Engineer: The target is an EthD domain-containing protein, and the binder is a 64-residue helical minibinder.

Target sequence: MLRVSGGIGHRGAPPGGRTGLPARRYAARTFPWSPQMIKVSVMYPYRDGARFDHTYYSDTHMPLLSARMGAACLSYTVDKGISGGEPGSTPPYIGMCHIFCDSVEAFNGSFGPHAAEILADIANYTDLAPVMQISEVVVG

Starting binder: SEEELERDLDRLIDEIVRKADNPREFFALFAEYAEKAGKKWNMDALKHFSFYRRAYLRFKEKMR

The predicted pose of the binder on its target:
């Protein structure tokens, strides 16, 4: 499903960034990049046989996180692992999200007060322990 | 201080793991303790994540 409507809680955007496709490719929605914009990545290491409810993650957990963070959550993606770098290989991560914020301070201020609630909700979709990284977006 | 914070978190992890006999109890205790610790120490998101991961990994080891 391809939509340019407000991105809060949205799913199903087609793959790929901005390209020479018809005007409906998110070109009309400018993601506000700033020199200090950051990305928070939460990645669940693949383990054979582990439970990971992708539907709950995308349709319940991430909307909860976004709602709690409010405007500080500029946008986010939710990914399902397809493969690693070798043909036919299992993905290093079964699932992950990437959350974009204006700064680490904006992330901490919006996520921190709700961290316990958000982190406790992880049990509802997986028993995997996630890996987290905060990165500066140098090209976006 | 950072040292005091880490000692308090270690103590809370020990309590959570000792008291929890199943996943539901673990997450209920974690949510309660993380909320109080977060306010007490003004914990940022990375510290909350570290606390969760340390507690959860300890709990999983206990249940094996």
């Amino acid at each position: 499903m391809l939509r340019v409507s407000g991105g809060i809680g949205h799913r199903g955007a087609p793959p790929g960034g901005r390209t020479g496709l018809p005007a409906r490719r998110y070109a009309a929605r400018t993601f506000p990049w700033s020199p200090q914009m950051i990305k928070v990545s939460v990645m669940y290491p693949y383990r054979d046989g582990a439970r990971f409810d992708h539907t709950y993650y995308s349709d319940t957990h991430m909307p909860l996180l976004s709602a709690r963070m409010g405007a500080a959550c500029l946008s986010y993606t939710v990914d399902k692992g397809i493969s690693g770098g070798e043909p036919g290989s299992t993905p290093p991560y079964i699932g992950m999200c990437h959350i974009f914020c204006d700064s680490v301070e904006a992330f901490n201020g919006s996520f921190g007060p709700h961290a316990a609630e958000i982190l406790a909700d992880i049990a509802n979709y997986t028993d995997l322990a996630p890996v987290m990284q905060i990165s500066e977006v140098v090209v976006g | 201080s950072e040292e005091e914070l880490e000692r308090d978190l270690d103590r809370l992890i020990d309590e959570i793991v000792r008291k929890a006999d199943n996943p539901r109890e673990f997450f209920a205790l974690f949510a309660e303790y993380a909320e109080k610790a977060g306010k007490k120490w003004n914990m940022d998101a990375l510290k909350h994540f570290s606390f969760y991961r340390r507690a959860y990994l300890r709990f999983k080891e206990k249940m094996r």

Where is the site?

Analyst: Mainly on the target's helical stretch from F107 to N124 and the following loop and strand, through I134. Binder helices 2 and 3 cover this largely nonpolar surface. Every structure and binding outcome here is predicted, not measured.

Engineer: Call the best design so far the reference. Against the start, tag the A45Q, F49Y mutant: better, worse or tie.

Analyst: Worse, by a large predicted margin. Binder A45 nestles against target F107, N108 and F111, with a backbone hydrogen bond to N108, while binder F49 touches target M132. The mutant cannot be placed reliably. Glutamine may be too bulky, or tyrosine's hydroxyl poorly accommodated; this pair alone cannot say which.

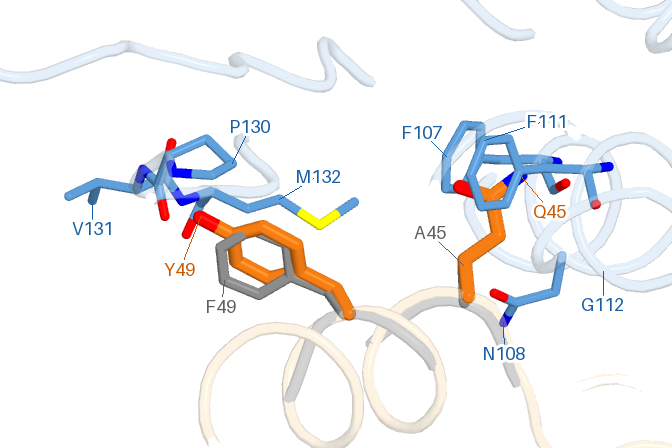
A45Q and F49Y overlaid on the reference pose near target F107, N108, F111 and M132, with old side chains gray, new ones orange and target residues blue. These views use one predicted model apiece and draw its polar contacts as dashes; the text follows the consensus of the predictions, so the two can differ.

Engineer: Should A31M with Y52F be considered a downgrade?

Analyst: No, a large predicted upgrade, and both changes carry forward. On helix 2, A31 only grazes the target, whereas methionine reaches across target A116, E117 and A120. On helix 3, F52 keeps tyrosine's contacts with target I122 and P130, though not L119. Removing a hydroxyl from nonpolar surroundings may help, as may the longer methionine.

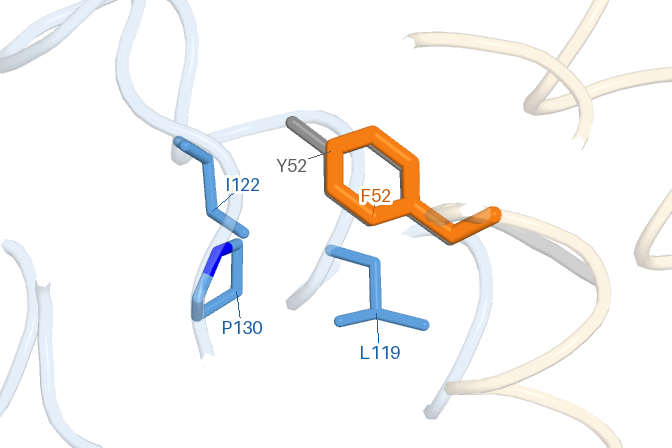
Y52F beside target L119, I122 and P130.

Engineer: Does K47E with Y56F weaken or strengthen the grip?

Analyst: It greatly strengthens the predicted grip, making this the reference. Binder position 47 has no lasting target contact either way. F56 gives up tyrosine's hydrogen bond to the target D127 backbone and lies against D127 and A129, while binder F49 gains target V131. These modest shifts do not clearly explain so large a gain.

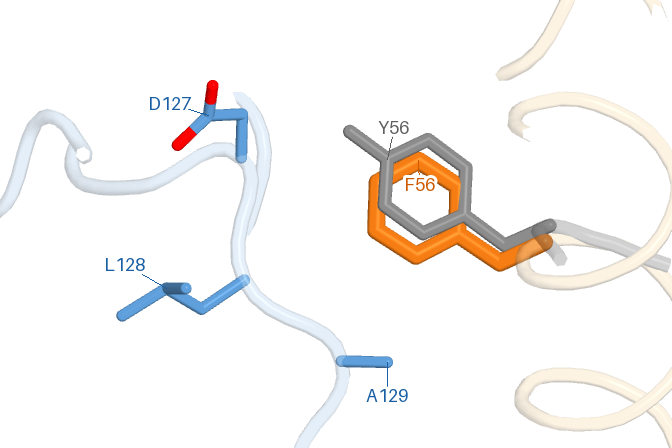
Y56F beside target D127, L128 and A129.

Engineer: Does F27Y with R53F make the binder stick better?

Analyst: No, predicted binding is much worse. Y27 retains target A120 and A123 and adds I122. F53 touches target A129 but loses arginine's hydrogen bond to the P130 backbone, which a phenyl ring cannot supply. That is a plausible cause, especially as binder F49 also shifts off target P130 and V131, but neither change is isolated.

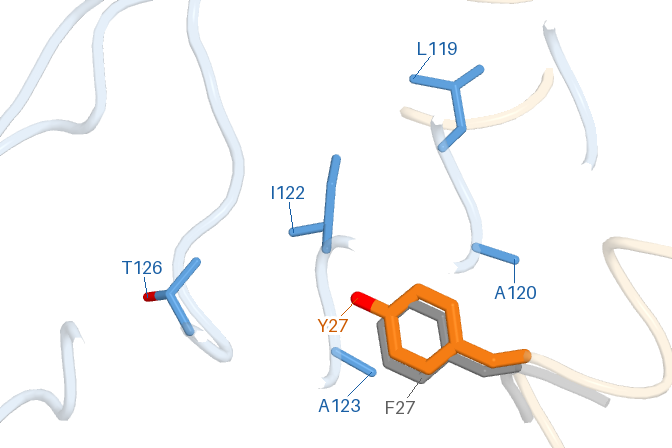
F27Y near target A120, I122 and A123.

Engineer: Would ordering R7E with F49G give me a better binder?

Analyst: No, a far worse one by prediction. R7, on helix 1, has no stable target contact, but F49 rests on target P130, V131 and M132. The mutant has no dependable binding arrangement. Glycine removes the ring and tends to destabilize helices, so it is the likelier cause.

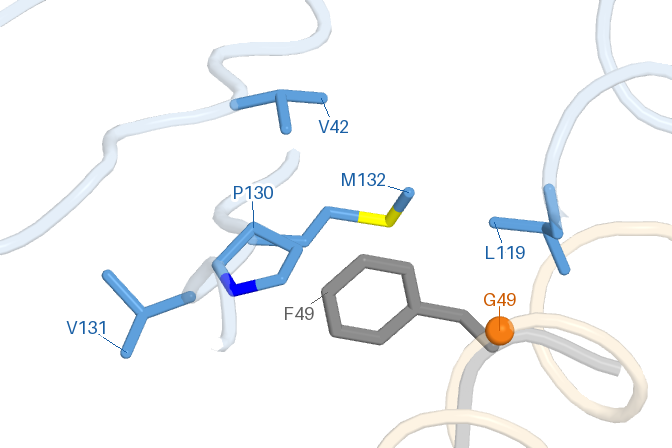
F49G overlaid on the reference pose near target P130, V131 and M132.

Engineer: Might A45L with F49E bind more poorly?

Analyst: Yes, much poorer binding is expected, and no convincing complex emerges. Leucine may crowd alanine's niche beside target F107, N108 and F111. Glutamate puts a charge where the ring meets nonpolar target P130, V131 and M132, and burying an unpaired charge is costly. Either could be responsible.

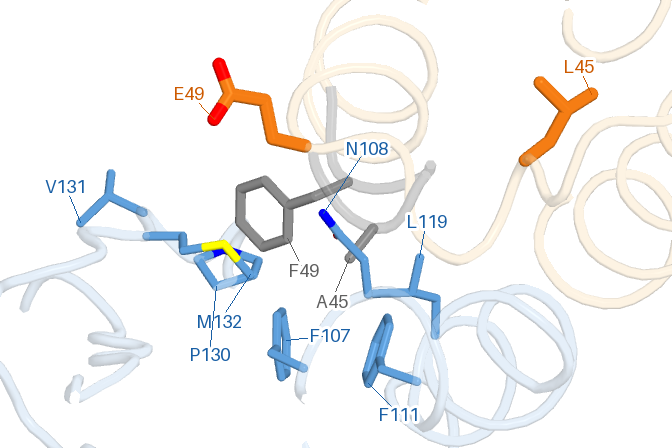
A45L and F49E overlaid on the reference pose near target F107, F111, P130 and M132.

Engineer: Better, worse or tie for E32A with F49G?

Analyst: Far worse, as modelled, with the binder's placement uncertain. E32, on helix 2, has no steady target partner to lose. Two mutants now share F49G and a steep drop, which points to the missing ring over the target strand.

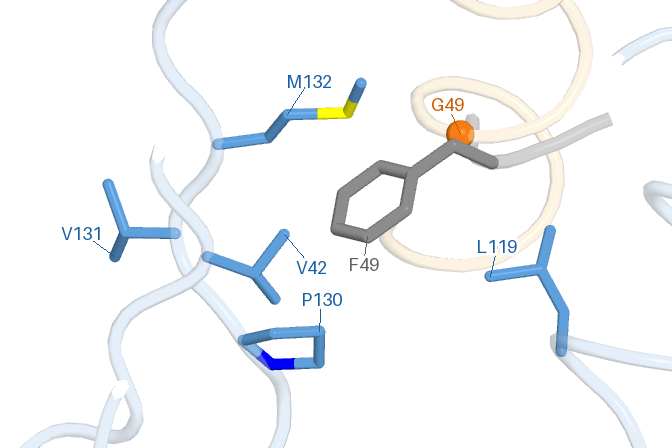
F49G near target V42, L119, P130, V131 and M132.

Engineer: Is F27W with F49Y a downgrade from the reference?

Analyst: No, essentially a lateral move in predicted binding, so the reference stays. W27 adds target I122 to A120 and A123. Y49 keeps a ring against target P130 and M132 and hydrogen bonds to their backbones. Tyrosine thus seems acceptable here, casting suspicion on A45Q in the first mutant, although the backgrounds differ.

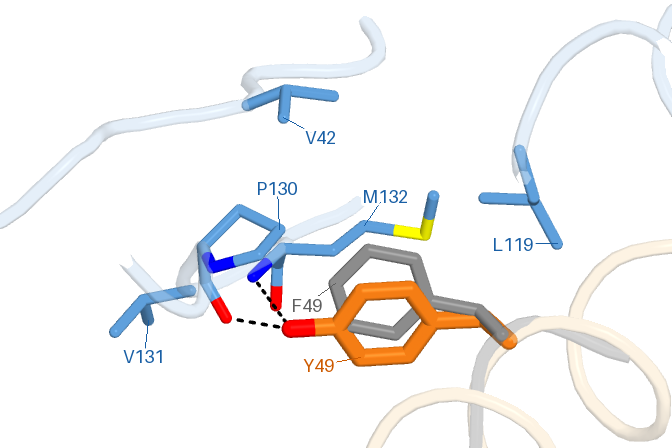
F49Y beside target P130, V131 and M132.

Engineer: Do F27K and K60L weaken or strengthen the hold?

Analyst: They strengthen the predicted hold, and both enter the reference. K27 lies along target A120 and D121 and forms a salt bridge with D121. L60 gives up lysine's hydrogen bond to the target D127 backbone but still touches that residue, and removes a positive charge near target R47. Added attraction or relieved repulsion could explain the gain.

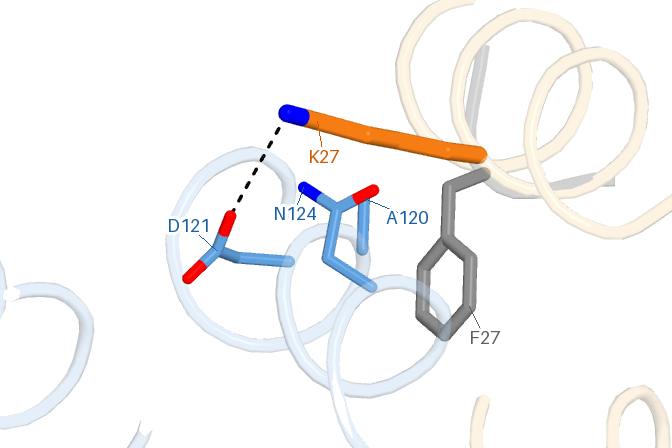
F27K near target A120, D121 and N124, with the old binder overlaid on the new pose.

Engineer: Does the F26Y, F30G mutant stick better?

Analyst: No, computed binding is far worse, with no trustworthy placement. In the reference, F26 only brushes target A123, while F30 sits against A120. Glycine probably strips away packing and loosens helix 2, though F26Y may contribute.

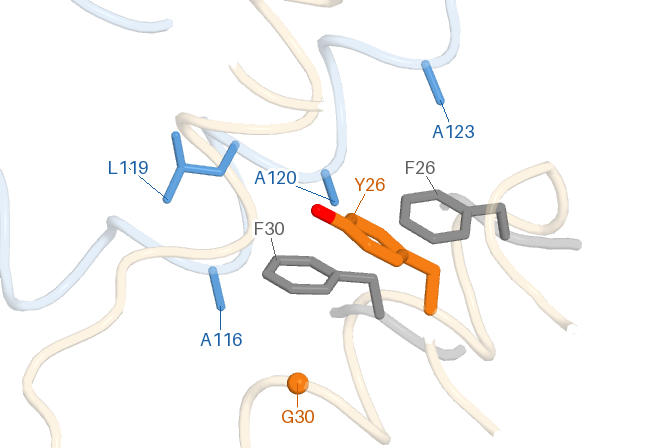
F26Y and F30G overlaid on the reference pose near target A116, L119, A120 and A123.

Engineer: Would E2R with F56Y give me a better binder than I have now?

Analyst: No, a predicted equivalent, so neither change is kept. Arginine at binder position 2 loses glutamate's contact with target R24. Y56 retains target A123 and trades L128 and A129 for a hydrogen bond to the T126 backbone. The new bond may offset the lost packing.

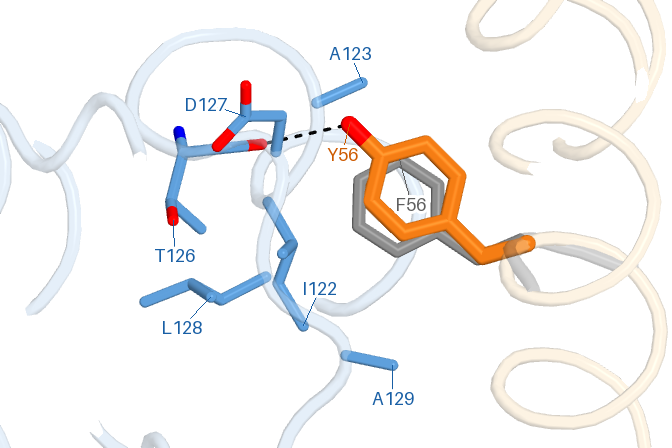
F56Y near target A123, T126, L128 and A129.

Engineer: Might N42Q with R64D be expected to bind more poorly?

Analyst: No; predicted binding is similar, and the reference stands. Binder loop position 42 has no persistent target contact with either amide. R64D removes a positive charge near target R47, but aspartate finds no steady partner. Repulsion at the binder's very end apparently matters little.

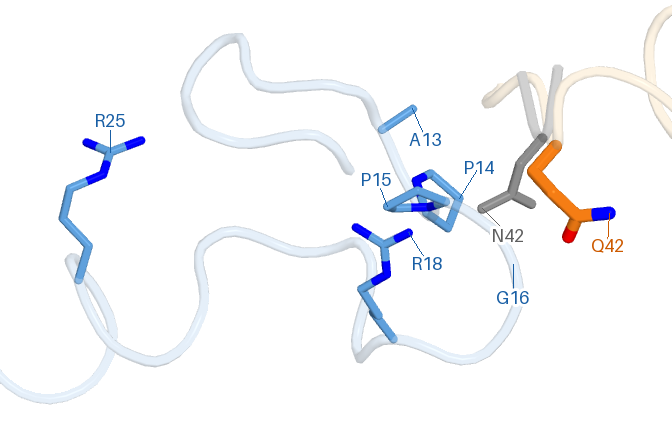
N42Q with target P14, P15, R18 and R25.

Engineer: Tag E47R with F56Y: better, worse or tie.

Analyst: A predicted tie, leaving the reference unchanged. Binder E47 only skims target R24, and its replacement holds no contact. Y56 touches target A123 and D127 and again bonds to the T126 backbone. Restoring a positive charge and tyrosine does not undo the earlier gain from K47E with Y56F, so that gain remains unexplained.

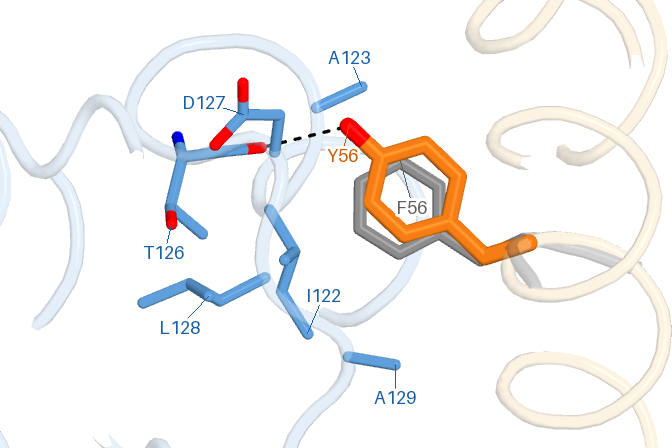
F56Y near target A123, T126 and D127.

Engineer: Does L46F with F56Y loosen or tighten the grip?

Analyst: Neither; the modelled grip is essentially unchanged, and the reference stays. L46 touches target I134, while F46 also reaches V104, F107, N108 and M132. Y56 again bonds to the target T126 backbone. There seems to be room for a ring at binder position 46, but more contact need not mean stronger binding.

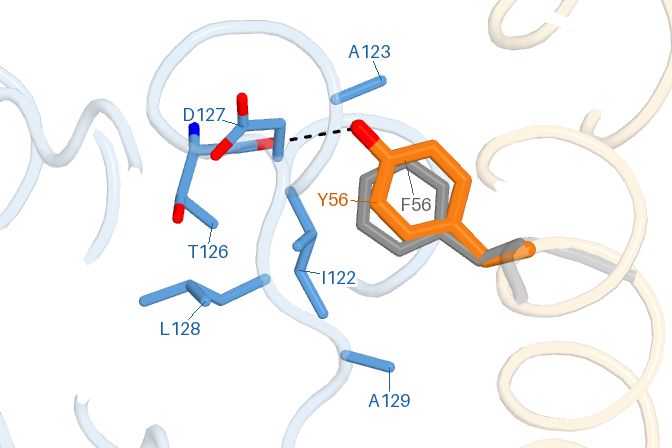
F56Y beside target I122, A123 and T126 through A129.

Engineer: Do F56T and R64Q make it stick better?

Analyst: No, they make predicted binding worse. T56 keeps target A129 but loses A123 and L128, and the salt bridge from binder K27 to target D121 disappears. Q64 has no lasting contact. Since losing R64 is tolerated in another mutant, threonine is the likelier cause: it covers less surface than a ring and suits helices less well.

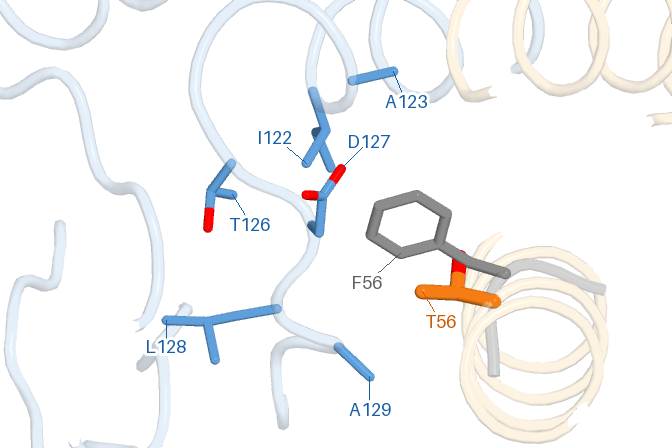
F56T near target A123, L128 and A129.

Engineer: Would ordering M31A with E35D get me a better binder?

Analyst: No, an equivalent one by prediction, so M31 and E35 stay. Alanine swaps methionine's contacts with target A116 and E117 for a light brush with A116 and A120. Either acid at binder position 35 scarcely reaches target A116. Methionine looks dispensable here, hinting that Y52F matters more in their shared gain.

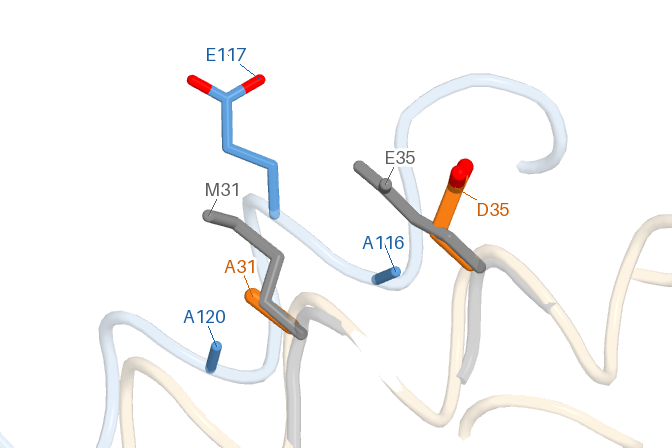
M31A and E35D near target A116, E117 and A120.

Engineer: Might P23Y with K27F bind more poorly?

Analyst: No; similar binding is expected, and neither change is kept. P23 hardly reaches target A123, whereas tyrosine lies against A123 and D127. F27 loses the salt bridge but contacts target A120, D121 and N124. Either the new packing compensates, or the bridge contributes little and K60L accounts for more of the earlier gain.

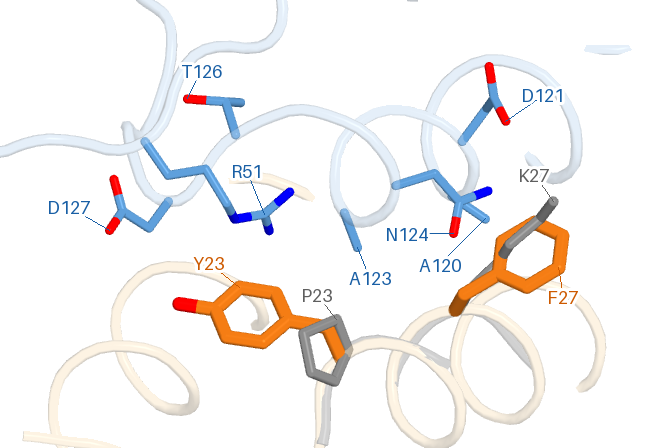
P23Y and K27F near target A120, D121, A123, N124 and D127.

Engineer: And should I expect poorer binding from N42G with F49G?

Analyst: Yes, far poorer binding is predicted, with no reliable complex. Binder N42 has no steady target partner, while F49 covers target P130, V131 and M132. A looser binder loop could contribute, but F49G fares badly with every accompanying change, again implicating the lost ring.

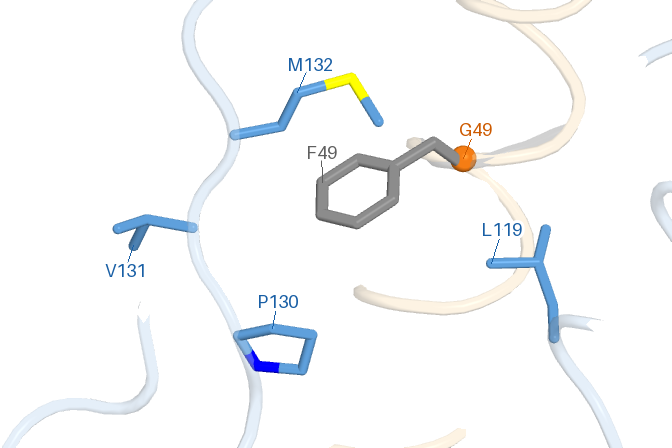
F49G overlaid on the reference pose near target L119, P130, V131 and M132.

Engineer: Which design is best overall?

Analyst: The reference carrying F27K, A31M, K47E, Y52F, Y56F and K60L. Its predicted binding is far better than the start's, and its interface is modelled with confidence.

Final binder: SEEELERDLDRLIDEIVRKADNPREFKALFMEYAEKAGKKWNMDALEHFSFFRRAFLRFLEKMR

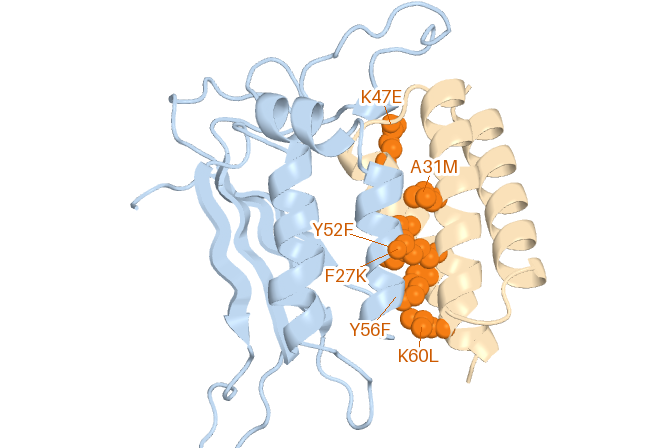
The whole final complex, with the target pale blue, the binder pale orange and side chains that differ from the start as orange spheres.

Engineer: What does this target want from a binder?

Analyst: The predictions favor an aromatic face on helix 3. Binder position 49 takes phenylalanine or tyrosine against target P130 and M132. F52 fits against target L119, I122 and P130, and position 56 takes either ring beside target A123. They also favor keeping small A45 against target F107, N108 and F111, and R53 as a hydrogen bond donor to the target P130 backbone.

Around that core, binder K27 pairs with target D121, and L60 avoids a like charge near target R47. Binder positions 27, 31, 46, 47 and 64 appear forgiving. The predictions argue against glycine at binder position 30 or 49, glutamate at 49, bulk at 45, phenylalanine at 53 and threonine at 56. Because the changes come in pairs, each preference is an inference, with the ring at 49 the best supported.